Scientist: The starting design is a nanobody against a type I restriction enzyme endonuclease domain-containing protein from Dialister, possibly just one domain of it.

Target: MVANPNDIRQEYEELQRLAEAMTKEEKRFSREGFENEDELAVYDILVYKKGLTPGDIKKIKQCAKDITAVIRKKLLEMDHWKEKEQTREDMKYAIRNTLAPDVPESYDWDDVQHLTQRLYEHAYRHY

Starting nanobody: EVQLVESGGGLVQAGGSLRLSCVASGITIKNLYLAWYRQPPGNERDWVATIGPVKTFYADSVKGRFTVSRDNAKNTLYLQMNSLEPEDTATYYCWDYKHRIWGQGTLVTVSS

Co-folded model of the target and the binder:
């Protein structure tokens, strides 16, 4: 006795759809208000000091979205960006220019430079 | 052809004031991140202050005493140094983060 193949496929697809919905509902990037894991990864790099206010966190969340967007923009503009020092430095400069205006007041220039390097290394590994 | 030229250094007594200038040519500084660094005799170059389009950052050792500013019309970066201490003695350099160029420096000597 063989079950109808279409019934089995439909049942599997329903189970997969349910599992995906449950996973999305529990995913940390969604709970933190991000659209994807890329934005969350940047946010996690940016939130490395303690004692941040809710207002600081709100600024950092927007900054994470903006940094993710500027990295993607530079990837579209710069073919093979890892192969040349100029384009690697242009990526780092774009990250710094996006980051520096929006850091909380407790972040100093050493923090900005450290975070810029960390975000650049993240971009280098991830993209 | 991109150049940064510092000036305004000299000898000043402790507690005095001095204003350094960094004139840029070949670039427009309006939206750049620019910095002052200093190199005390026999030591490594230390960060002093950075100015961007929106925010300005200062090293703890100079907060409240030094003020960085820019005049876009003159394409010039300034460092106003007040309440100078002998530990401020150094050659002062301006730095352009985008073009990664240094000026040639201007010497500041603070006597006690």

How does it sit?

Colleague: Numbering sequentially along each chain, the binder's Y33, W47, T50, F57 and Y97 gather around the target's W109. In CDR2, V54 and K55 rest on the target loop at P101, while in CDR3, K98 and R100 reach the target's Y93 and E89. All structures and binding outcomes here are computed predictions, not measurements.

Scientist: The first round is K55→T. The lysine touches target P101 and hydrogen-bonds to the backbone of V103. Is the predicted binder stronger or weaker?

Colleague: Far weaker, with no reliable pose. Threonine is probably too short to reach that backbone, so the starting design remains the current lead.

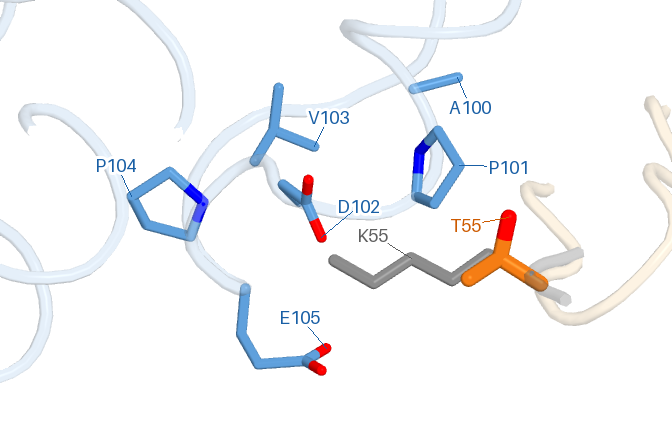
K55→T overlaid on the earlier pose near target P101 and V103, with the old side chain gray, the new one orange and target residues blue. Here and below, any dashes link polar atoms that lie close in one sampled model; the discussion ignores those that don't recur across predictions.

Scientist: Next is F57→W + K98→Q + R100→K. F57 touches target V103, D108, W109 and V112, K98 touches Y93, and R100 touches E89 and forms a salt bridge with E85. Would this compromise the hold?

Colleague: Unlikely; the predicted hold tightens greatly, making this the current lead. W57 lies against target A100, D108 and W109, Q98 adds a backbone hydrogen bond with Y93, and K100 pairs with E89, although binder Y97 stops packing on Y93. The broader ring and new polar contacts may all help, but their shares can't be separated.

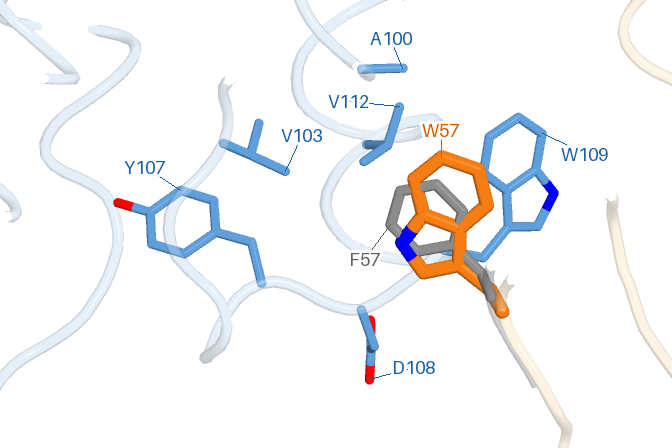
F57→W beside target A100, D108 and W109.

Scientist: In CDR1, Y33 lies against target R96, N97, A100 and W109. Where does Y33→T land relative to the current lead?

Colleague: Far below it in predicted binding, without a dependable pose. A small, branched side chain probably cannot span the surface the ring covers.

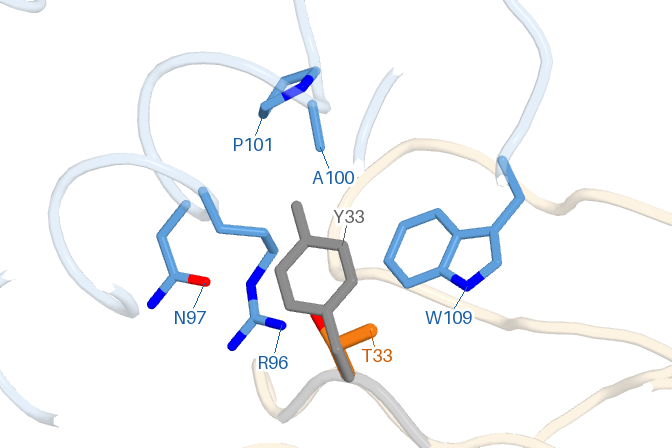
Y33→T overlaid on the earlier pose near target R96, N97, A100 and W109.

Scientist: Is Y33→D, replacing the same ring, likely to strengthen binding?

Colleague: No, predicted binding falls sharply and the pose is uncertain. Target R96 offers an opposite charge, but aspartate may be too short to exploit it while giving up the ring's packing.

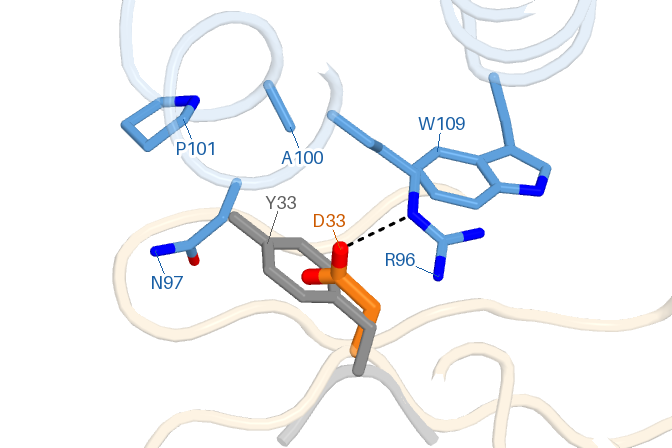
Y33→D near target R96, N97, A100 and W109.

Scientist: Take Y33→K + T50→R + W57→L. All three original residues touch target W109, and T50 hydrogen-bonds to it. Is that an improvement?

Colleague: No, a large predicted regression, with no convincing pose. Losing two rings and crowding in an arginine could disrupt the pocket around W109, though no single mutation can be blamed.

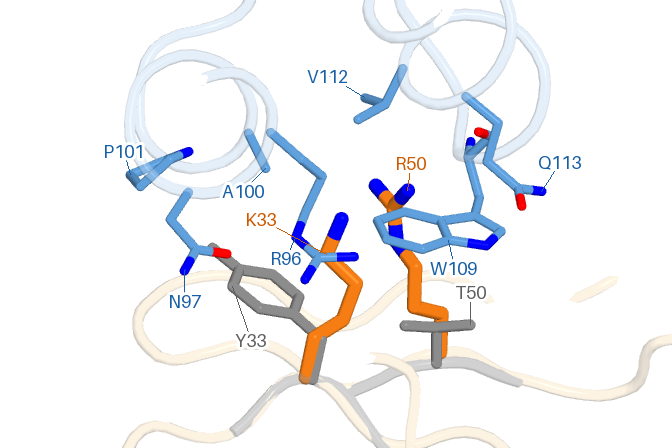
Y33→K + T50→R overlaid on the earlier pose near target R96, A100 and W109.

Scientist: In CDR3, Y97 packs against and hydrogen-bonds to target W109, and has a backbone hydrogen bond with Y93. Is Y97→L stronger or weaker?

Colleague: Weaker, by prediction. Leucine still touches W109, but both hydrogen bonds disappear, suggesting that hydrophobic contact alone doesn't replace what tyrosine supplies.

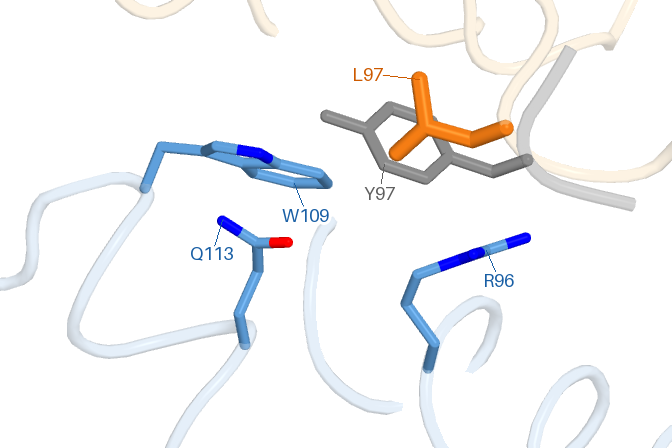
Y97→L beside target R96, W109 and Q113.

Scientist: Its neighbor Q98 rests on target Y93 and shares a backbone hydrogen bond with it. Would Q98→P compromise the hold?

Colleague: Yes, severely in the prediction, and no clear pose emerges. Proline restricts the backbone and lacks an amide hydrogen, so it may distort CDR3.

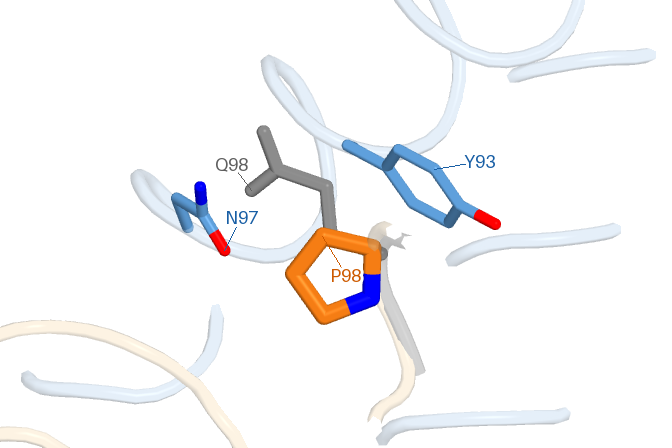
Q98→P overlaid on the earlier pose near target Y93 and N97.

Scientist: Back in CDR2, T50 touches and hydrogen-bonds to target W109. Where does T50→S land?

Colleague: Far below the current lead in predicted binding. Serine keeps both interactions, so the contacts don't explain it. Threonine's methyl group might fill space or steady the hydroxyl.

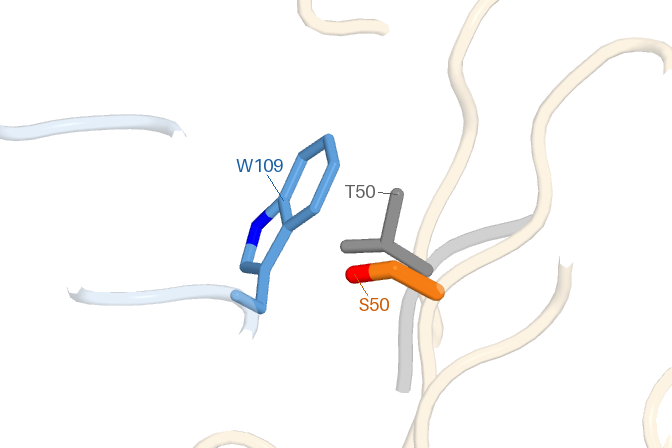
T50→S beside target W109.

Scientist: Is Q98→Y, again changing the residue against target Y93, likely to strengthen binding?

Colleague: No, it is predicted to be about neutral, so the lead keeps Q98. Tyrosine still touches Y93 and trades the backbone bond for hydrogen bonds to target Q86 and D90, while binder K100 ends up near the like-charged target K92. The gains and costs may cancel.

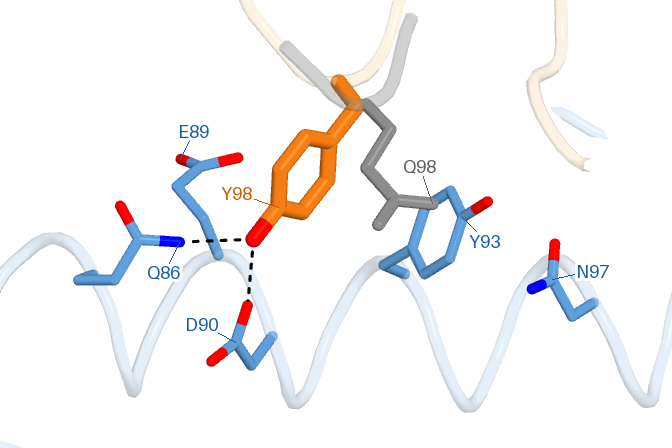
Q98→Y among target Q86, D90 and Y93.

Scientist: Consider Y33→P + V54→I + K55→S. Y33 covers target R96, N97, A100 and W109, V54 and K55 touch P101, and K55 bonds to the backbone of P101 and V103. Does this improve binding?

Colleague: No, the prediction is much worse, with no trustworthy pose. Shortening binder positions 33 and 55 echoes earlier losses, but the isoleucine's effect is unknown.

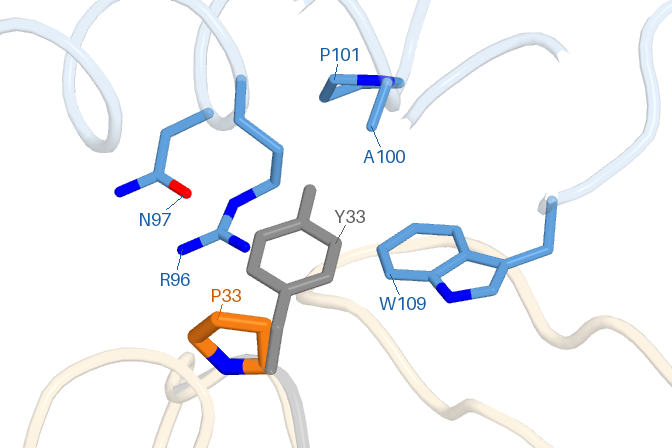
Y33→P overlaid on the earlier pose near target R96, N97, A100 and W109.

Scientist: Now Y33→E + K55→R + K100→R. Y33 and K55 start with those same contacts, and K100 pairs with target E89. Stronger or weaker?

Colleague: Neither; predicted binding is about equal, and the lead is unchanged. E33 forms a salt bridge with target R96 and a backbone hydrogen bond with Y93. R55 keeps the bond to V103, R100 pairs with D90, and binder Y97 packs on Y93 again. Glutamate's reach may let it work where aspartate doesn't, or the other mutations may offset a loss.

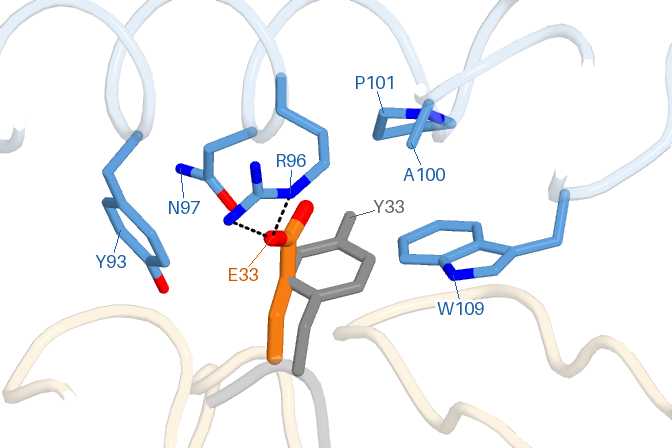
Y33→E beside target Y93 and R96.

Scientist: W57 lies against target A100, D108 and W109. Would W57→I compromise the hold?

Colleague: Yes, the predicted hold is far weaker. The binder adopts a different pose, with I57 against target Y12, L15 and Q16. Isoleucine probably cannot replace the broad, flat ring at the original site.

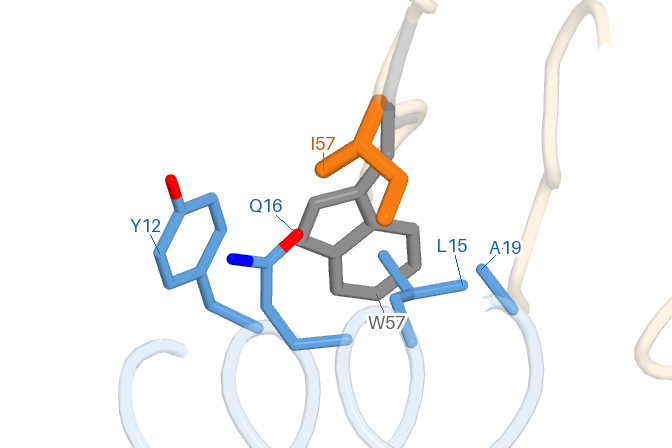
W57→I near target Y12, L15 and Q16, with the old binder overlaid on the new pose.

Scientist: Where does K55→R land by itself, given the lysine's bonds to the backbone of target P101 and V103?

Colleague: Above the current lead in predicted binding, so it takes over. Arginine keeps both bonds and adds one to the backbone of target A100. Its long reach and multiple hydrogen-bond donors seem well suited to the carbonyls there.

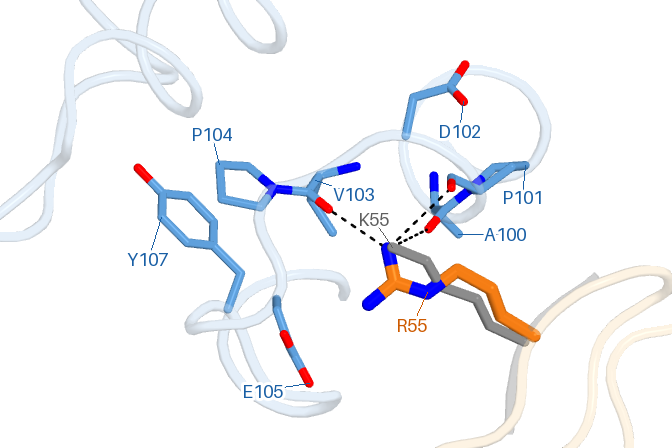
K55→R beside target A100, P101 and V103.

Scientist: Next door, V54 touches target P101. Is V54→P likely to strengthen binding?

Colleague: No, it is predicted to weaken it. Proline still touches P101, but binder R55 loses its bond to that residue's backbone. A stiffer CDR2 may position the arginine less well.

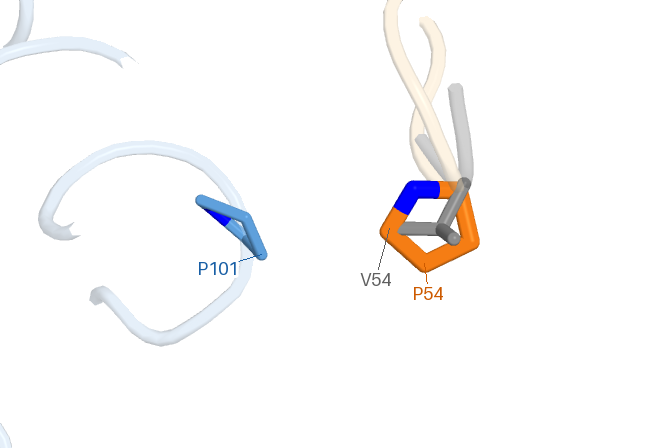
V54→P beside target P101.

Scientist: What about N31→D + L32→K in CDR1 together with G52→A in CDR2? None of those residues makes a consistent target contact. Is it an improvement?

Colleague: No, a large predicted regression. The replacements make no consistent contact either, yet binder R55 again loses its bond to target P101. Altered loop shape is a possible cause, though the contacts explain little and single out no mutation.

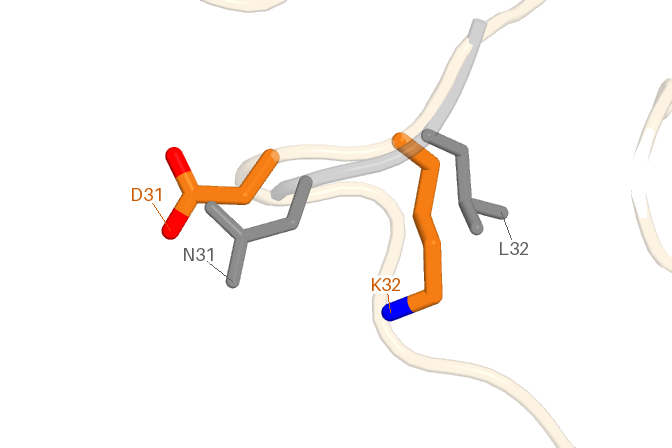
N31→D + L32→K, with no target residue close enough to be drawn.

Scientist: Q98→D changes the glutamine that packs on target Y93 and shares a backbone bond with it. Stronger or weaker?

Colleague: Stronger in the prediction, and it becomes the current lead. Aspartate gives up the packing but keeps the backbone bond and forms a salt bridge with target R96. That charge pairing probably accounts for the gain.

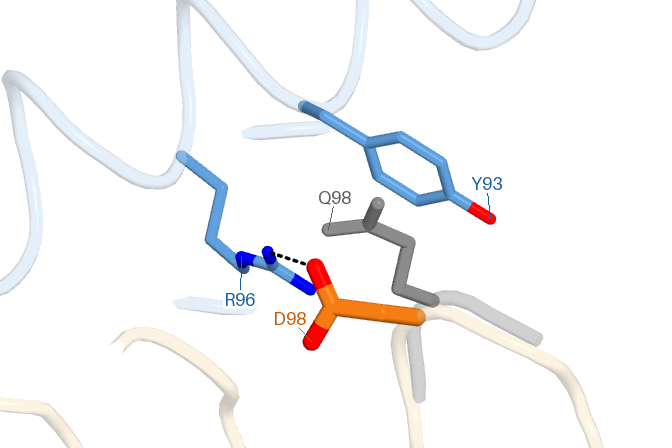
Q98→D beside target Y93 and R96.

Scientist: In this lead, W57 still touches target A100, D108 and W109. Would W57→I compromise the hold now?

Colleague: Yes, predicted binding drops steeply, this time without a reliable pose. R55 and D98 apparently cannot make up for the missing ring.

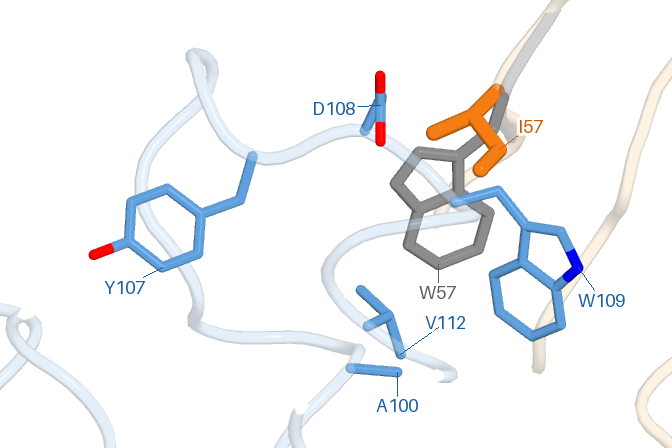
W57→I overlaid on the earlier pose near target A100, D108 and W109.

Scientist: Which design comes out best overall?

Colleague: The one carrying K55→R + F57→W + K98→D + R100→K relative to the start. It is predicted to bind far better, with a confidently modelled interface in which R55 also forms a salt bridge with target E105.

Final nanobody: EVQLVESGGGLVQAGGSLRLSCVASGITIKNLYLAWYRQPPGNERDWVATIGPVRTWYADSVKGRFTVSRDNAKNTLYLQMNSLEPEDTATYYCWDYDHKIWGQGTLVTVSS

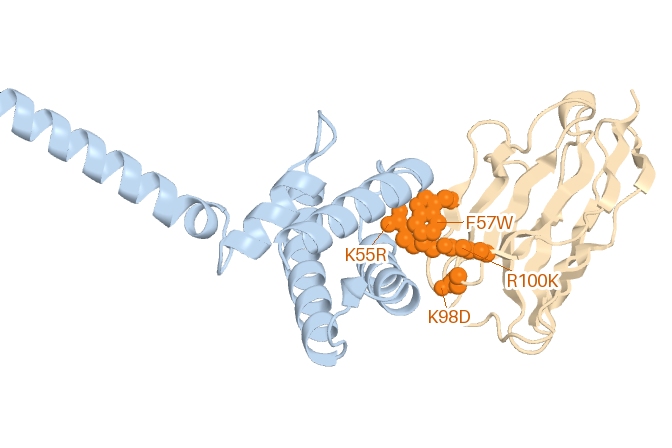
The whole final complex, with the target pale blue, the binder pale orange and side chains that differ from the start as orange spheres.

Scientist: So what does this target want from a binder?

Colleague: The predictions favor enclosing target W109 with the binder's aromatic Y33, W47, W57 and Y97, plus threonine at 50, with T50 and Y97 supplying hydrogen bonds. Around that core, they favor arginine at binder position 55 for the backbone of target A100, P101 and V103, valine at 54 against P101, and aspartate at 98 for target R96. Lysine at binder position 100 pairs with target E89, though its benefit is never isolated.

They disfavor short side chains at binder positions 33 and 55, aliphatic replacements at 57 and 97, serine at 50, and proline at 54 or 98. Glutamate at 33 is tolerated in one combination only. Even loop residues that don't touch the target call for care, since they may hold the contacting side chains in place.